The target is an archaeal Cupin 2 conserved barrel domain protein.

Target sequence: MEVVRFNEMEEFNTPEGIMKPLFVSEKIAVIYLKIPAGLKVEPHSHPRDGAMIVTKGRVKLNDVELKAYDFAYISANFEVGMECEEKAEAILISVNPGYKSLDELKSILRRFEK

Starting binder sequence: MAKERFLELLKDPKNLKSYRAIVGLRRGEPGEAEVTEEEIESLTDEEFEEDLEVLEFVIDNGFYI

Modelled complex:
């Protein structure tokens, strides 16, 4: 059993908001997101399954609004875009992520800020 | 090798858009930064390697969605 303390985890700036990686293994990654007001992400797809649960506020995935504790499972290769009018928070789960450890993910995210 | 791979990836407009967003973040600019071909050609070999890794990550994973 592995326990992560949310308030001890490092946050990273990205072009699409703040990421707080919570857990990474070869099977899953769990990432807390702060989504800025006004963010619009055009439809795109990824070769991996993902999931999102909104924890605060609301986001729109394609034309479907998700409110707090609504959950979306996003199959590999499914085209999805996101719109967020007001600041929101969510947890993202990535299945079989393209990175294998928390340290690997953090190394990449630090390079976003260079 | 990193330079050639990086430049090949940037031929795709989606990848170029993503790279410009990364540069915008680094410069403290909102949205996508204007990045000239001259600026890209001036990267060192080490910078090409680092930016290729970042771009490949974004291609595989997006920024987070």
């Amino acid at each position: 059993m592995e326990v992560v303390r949310f308030n001890e985890m490092e946050e990273f700036n990205t072009p699409e908001g703040i990421m707080k990686p919570l857990f990474v293994s070869e099977k899953i990654a769990v990432i807390y997101l702060k989504i800025p007001a006004g963010l619009k992400v055009e439809p795109h797809s990824h070769p991996r399954d993902g999931a999102m649960i909104v924890t605060k506020g609301r986001v729109k995935l394609n034309d479907v609004e998700l409110k707090a504790y609504d959950f979306a499972y996003i199959s590999a290769n499914f085209e999805v875009g996101m719109e967020c009018e007001e600041k929101a928070e969510a947890i993202l789960i990535s299945v079989n992520p393209g990175y294998k450890s928390l340290d690997e993910l953090k190394s990449i995210l630090r390079r976003f800020e260079k | 090798m990193a330079k050639e791979r990086f430049l090949e990836l940037l031929k795709d407009p989606k990848n170029l858009k993503s790279y410009r967003a990364i540069v915008g973040l680094r410069r403290g600019e909102p949205g996508e930064a204007e990045v000239t071909e001259e600026e890209i050609e001036s990267l060192t070999d080490e910078e090409f390697e680092e930016d290729l890794e970042v771009l490949e990550f974004v291609i595989d994973n997006g920024f987070y969605i």

All structures and outcomes described here were computed from models of the interface, and none was measured.

The first candidate combined E50→R and V58→N in the binder's fourth helix with F63→L in its C-terminal loop, and was predicted to be neutral. R50 reached target R111 and K114, while N58 exchanged contact with target F112 for a backbone hydrogen bond to H46. L63 left target P15 and E16 for M19, keeping F112. Gains and losses may have cancelled, and the starting design remained the running best.

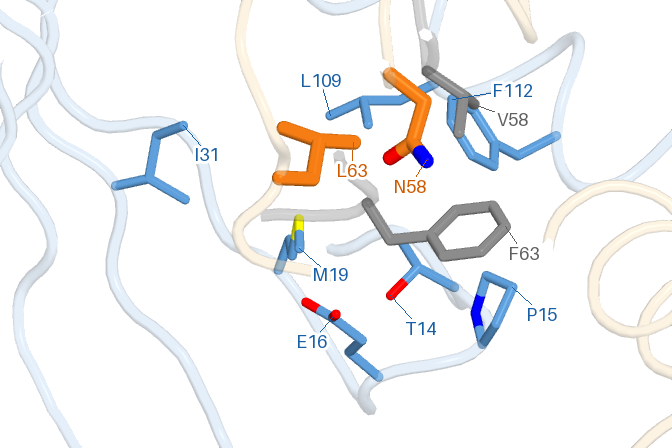
F63→L and V58→N near target P15, M19 and F112, with old side chains gray, new ones orange and target residues blue. The close-ups each come from a single predicted structure, whose polar contacts are dashed; the text goes by what most predictions agree on, which may be fewer bonds.

The next candidate paired D60→R, in the fourth helix, with Y64→F in the loop. The modelled interface improved, and both edits were carried forward. In a shifted pose, R60 formed a salt bridge with target E104 and hydrogen-bonded to the G98 backbone, where D60 had offered only a backbone bond to H46. Y64 had bonded to target E16 and touched M19, L33 and M82, whereas F64 settled among M19, L105, I108, L109 and F112. Losing the hydroxyl plausibly suited this greasy pocket, although neither edit was tested alone.

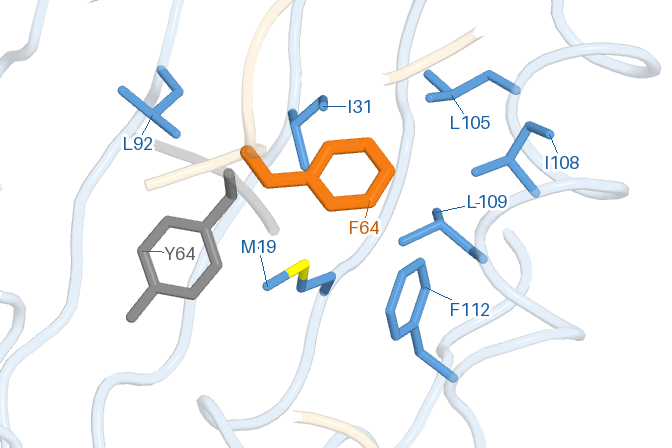
Y64→F among target M19, L105, I108, L109 and F112.

R60→E, together with I65→V at the binder's C-terminus, was predicted to be deleterious. The pose moved again, and E60 paired with target R48 but gave up the links to E104 and G98. I65 had touched target E16, M19, L33, V41 and M82, and of these the shorter valine kept only M82, suggesting an underfilled pocket. Neither edit was kept.

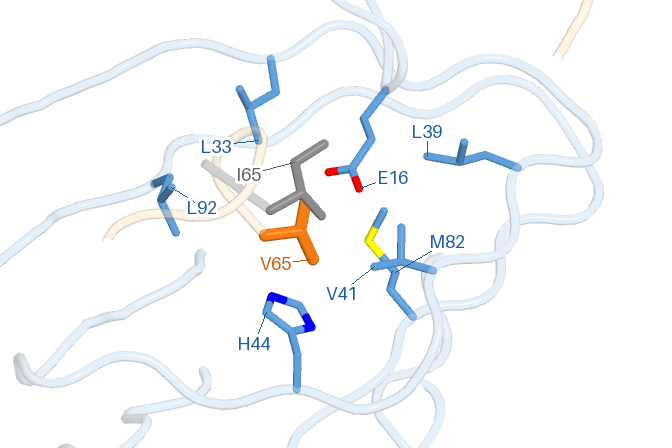
I65→V near target L33, V41 and M82.

With V54→A and N61→T, both in the fourth helix, the modelled interface deteriorated sharply. V54 had rested against target R111 and F112, and N61 had lain along G98 and Y99, bonding to the G98 backbone. The candidate could not be placed reliably on the target, so the cost of shortening either side chain remained unclear.

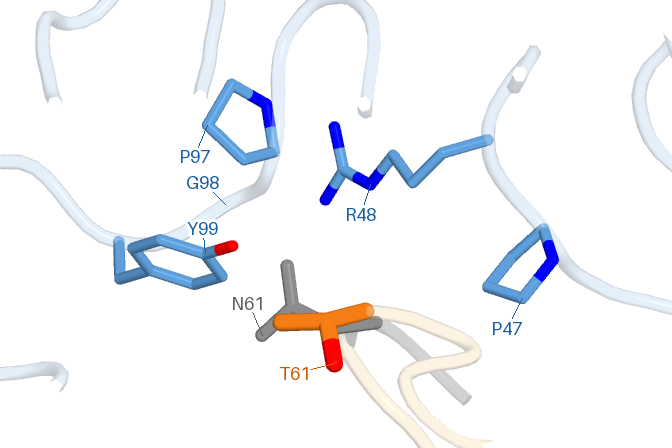
N61→T beside target G98 and Y99.

L25→N in the second helix and F63→W in the loop were predicted to be beneficial. L25 had leaned on target E16 and F112, whereas N25 hydrogen-bonded to the backbones of N13 and F112 and touched T14 and P15. W63 kept the backbone bond that F63 made to target H46 and added contact with P15, E16 and F112. An amide bridging exposed backbone and a broader ring could each have helped. This candidate became the running best.

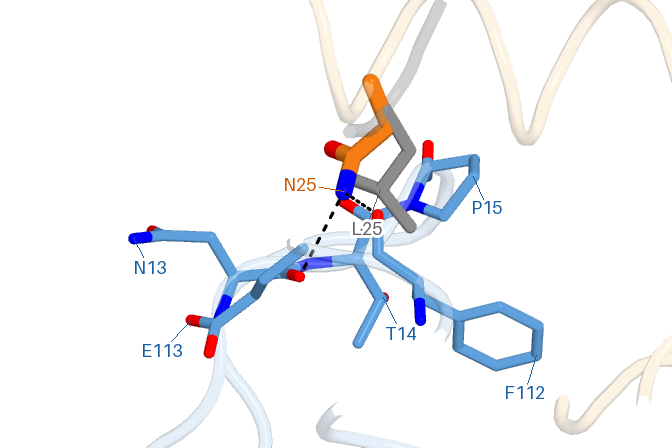
L25→N near target N13, T14, P15 and F112, with the old binder laid onto the new pose.

E37→K in the third helix and F48→Y in the fourth were predicted to be tolerated, with no clear gain. Neither position made lasting contact with the target before or after, which probably explained the lack of effect. The running best stood.

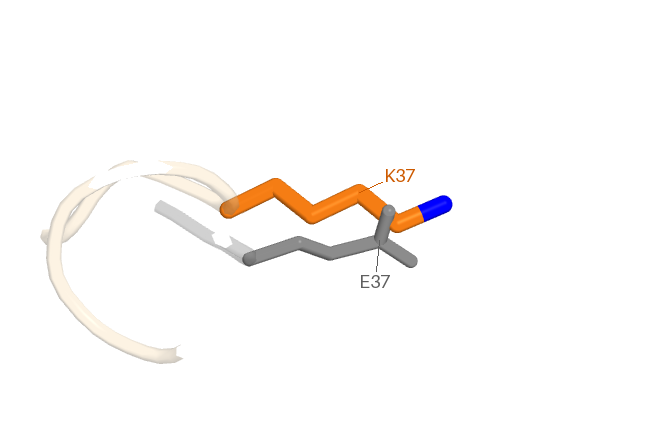
E37→K, with no target residue close enough to be drawn.

A candidate carrying R26→Q in the second helix, E50→D and F64→L was predicted to be severely damaging. Q26 retained the hydrogen bond to the target's R111 backbone but lost the bond to K114 and the contact with E113. D50 still formed a salt bridge with target R111. L64 kept its backbone bond to target E16 but none of the phenylalanine's contacts with M19, I31, L105, L109 and F112. The vacated pocket was a likely contributor, and the edits were dropped.

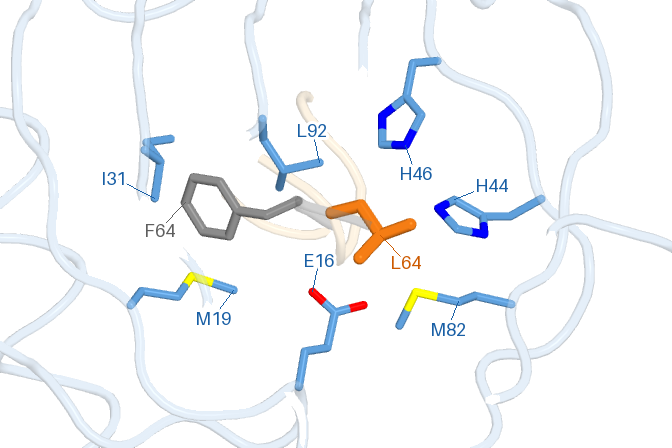
F64→L near target E16, M19 and I31.

N25→D, V54→Y and F64→W also proved strongly deleterious in the prediction. No dependable binding arrangement emerged, so any explanation was tentative. Aspartate cannot donate the side-chain hydrogen bonds that N25 could offer the target backbone, and the larger rings may have crowded the sites that V54 and F64 had occupied around target F112.

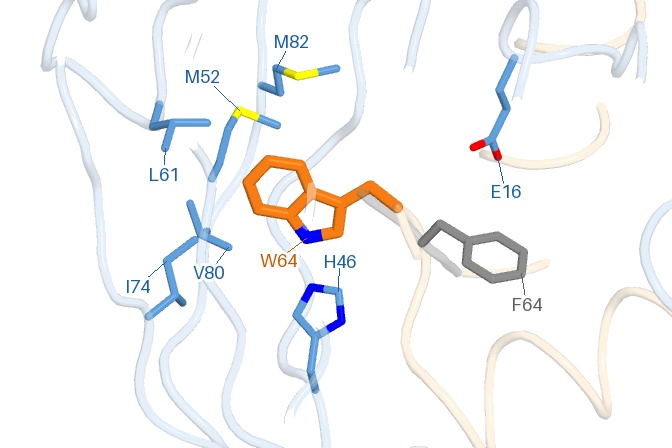
F64→W with target E16, H46, M52 and M82.

The modelled interface deteriorated with A21→W and N25→V, both in the second helix. A21 had touched target P15, while the bulky W21 lay against V41, E42 and H44 instead. V25 contacted target P15 and E16 but could not replace the asparagine's hydrogen bonds, and binder R26 lost its bonds to the R111 and K114 backbones. The new nonpolar contacts apparently did not make up for this, and the running best was unchanged.

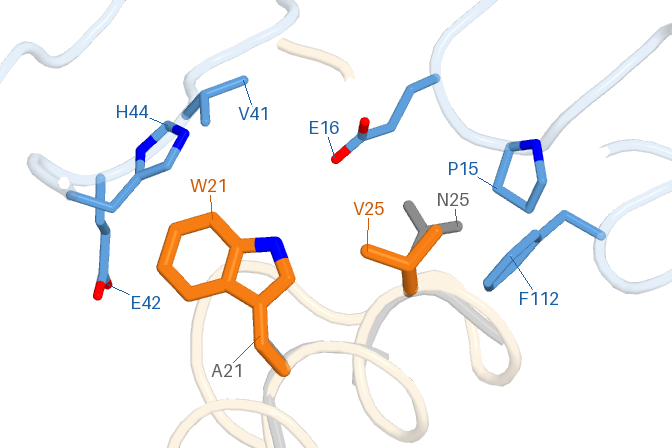
A21→W and N25→V near target P15, E16, V41 and H44, with the old binder laid onto the new pose.

F48→Y, V58→M and I65→L together were predicted to be advantageous, and all were carried forward. Y48 stayed clear of the target, and M58 touched target F112 as the valine had. L65 preserved the isoleucine's contacts with target E16, L33, V41 and M82 and extended to L92, while binder R60 regained its bond to the G98 backbone. A better-filled terminal pocket was a plausible reason, though the edit was not isolated.

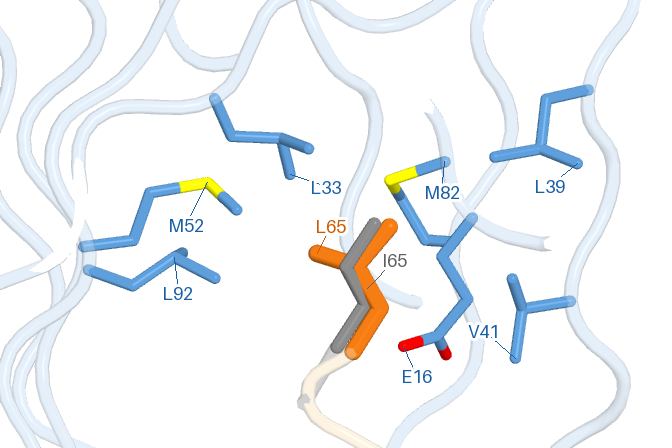
I65→L among target L33, V41, M82 and L92.

For R60→E, F64→P and L65→I, the prediction was a large deterioration. E60 again traded target E104 and G98 for R48. P64, which has no backbone amide hydrogen, lost the bond to target E16 and withdrew from the hydrophobic pocket. I65 moved to target M19 and I31, abandoning the site that leucine had filled. The whole C-terminal anchor appeared disrupted, and the candidate was set aside.

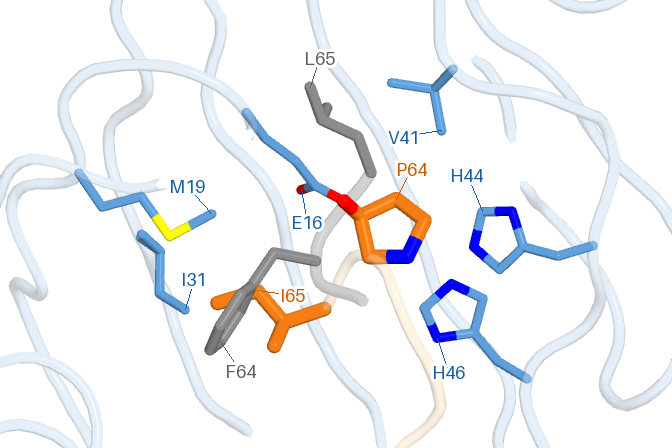
F64→P and L65→I near target E16, M19 and I31, with the old binder laid onto the new pose.

M58→W with L65→H was predicted to be highly damaging. W58 spread beyond target F112 to P15, E16 and M19, but the pose shifted and binder R60 lost hold of G98. H65 kept only the backbone bond to target E16, suggesting that a polar ring was a poor match for the nonpolar lining of L33, V41, M82 and L92. Both edits were discarded.

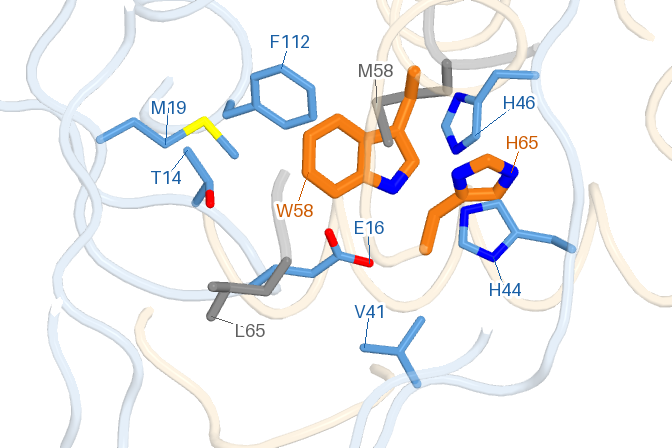
M58→W and L65→H near target E16, M19, V41 and F112, with the old binder laid onto the new pose.

Combining N25→T with R60→E made the modelled interface deteriorate substantially. T25 still lay against target N13, T14 and P15, but without the asparagine's hydrogen bonds. E60 merely grazed target P47, R48 and G98, with no salt bridge to replace the one to E104. Both positions had given up polar links, which probably accounted for the decline, and the running best held.

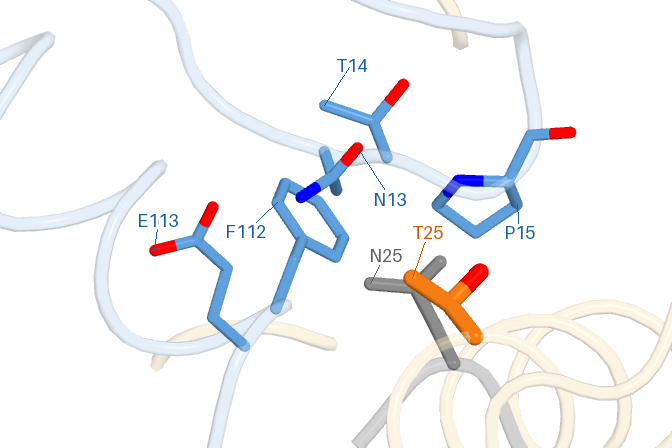
N25→T beside target N13, T14, P15 and F112.

M1→S at the N-terminus and S18→D in the second helix were predicted to be beneficial, giving a new running best. Neither position engaged the target steadily in either form. Elsewhere, binder F57 gained contact with target L105 and binder N61 gained a hydrogen bond to R48, while R60 lay less closely against G98. The edited residues' own contacts did not explain the improvement.

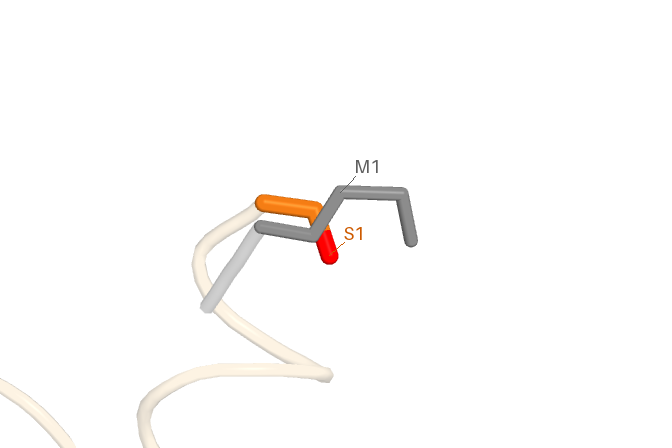
M1→S, with no target residue near enough to be shown.

E50→D and F57→L in the fourth helix, joined by F64→I, were predicted to be very damaging. E50 had paired with target R111, F57 had covered Y99, L105 and I108, and F64 had filled the neighbouring pocket. The model gave no trustworthy placement for this candidate. Removing both aromatic rings may have stripped too much from the hydrophobic core of the interface.

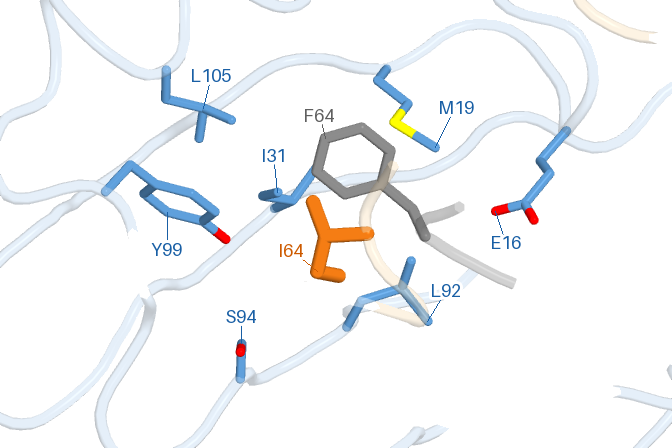
F64→I near target M19, I31, Y99 and L105.

When F64→L was paired with L65→I, the modelled interface deteriorated. Both residues kept their backbone bonds to target E16. L64 touched target M19 and I31 but fell short of L105 and L109, while I65 gained M19 and lost V41 and L92. Even these conservative edits seemed to leave the pockets less well filled, and they were not retained.

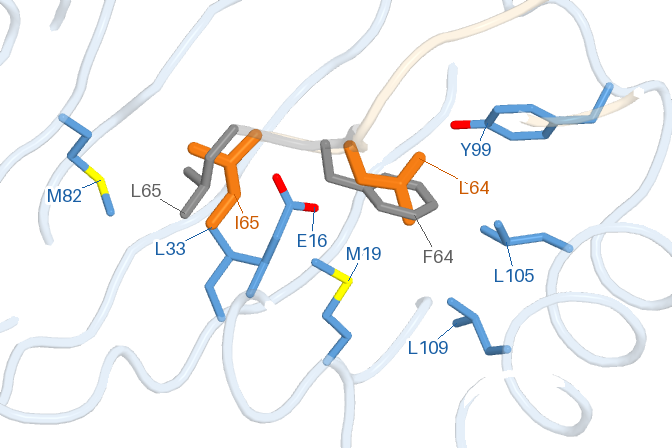
F64→L and L65→I near target M19, L33, M82, L105 and L109.

E53→F in the fourth helix with F64→I was predicted to be strongly deleterious. F53 kept the glutamate's contact with target I108 and added E104. I64 reached target M19 and I31 but not L105 or L109, and binder L65 slipped away from V41 and L92. A ring at position 53 apparently could not compensate for the one removed at 64, and the running best stayed in place.

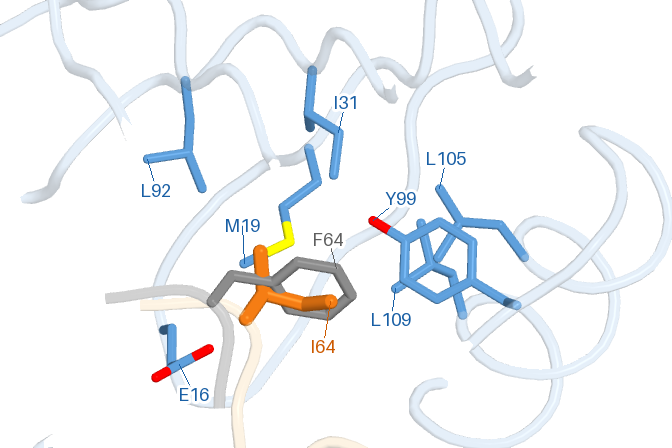
F64→I with target M19, I31, L105 and L109.

The best design overall was the candidate that introduced M1→S and S18→D, and it also carried L25→N, F48→Y, V58→M, D60→R, F63→W, Y64→F and I65→L. Its modelled interface was confidently placed and greatly improved over the start.

Final binder sequence: SAKERFLELLKDPKNLKDYRAIVGNRRGEPGEAEVTEEEIESLTDEEYEEDLEVLEFMIRNGWFL

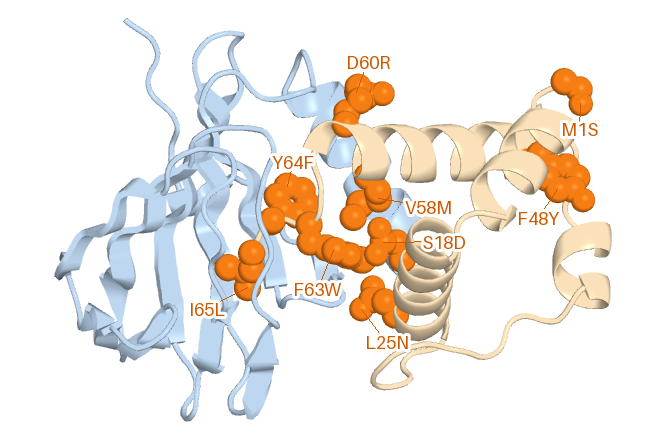
The whole final complex, with the target pale blue, the binder pale orange and side chains that differ from the start as orange spheres.

The predictions favored a hydrophobic C-terminal anchor on the binder: tryptophan at 63 against target P15 and F112, phenylalanine at 64 spanning M19, I31, L105 and L109, and leucine at 65 among L33, V41, M82 and L92. Binder V54, F57 and M58 extended this nonpolar surface along the target's C-terminal helix. Around it, the models favored asparagine at 25 and arginine at 26 for bonding to target backbone, arginine at 60 for target E104 and G98, asparagine at 61 for R48 and G98, and acidic residues at 50 and 51 facing R111.

The predictions disfavored candidates that replaced F64 with an aliphatic residue, proline or tryptophan, put valine or histidine at 65, placed glutamate at 60, replaced N25, or changed the size of V54. Because every candidate combined edits, these preferences were inferred from accompanying contacts and recurring patterns, with the firmest support for keeping phenylalanine at 64.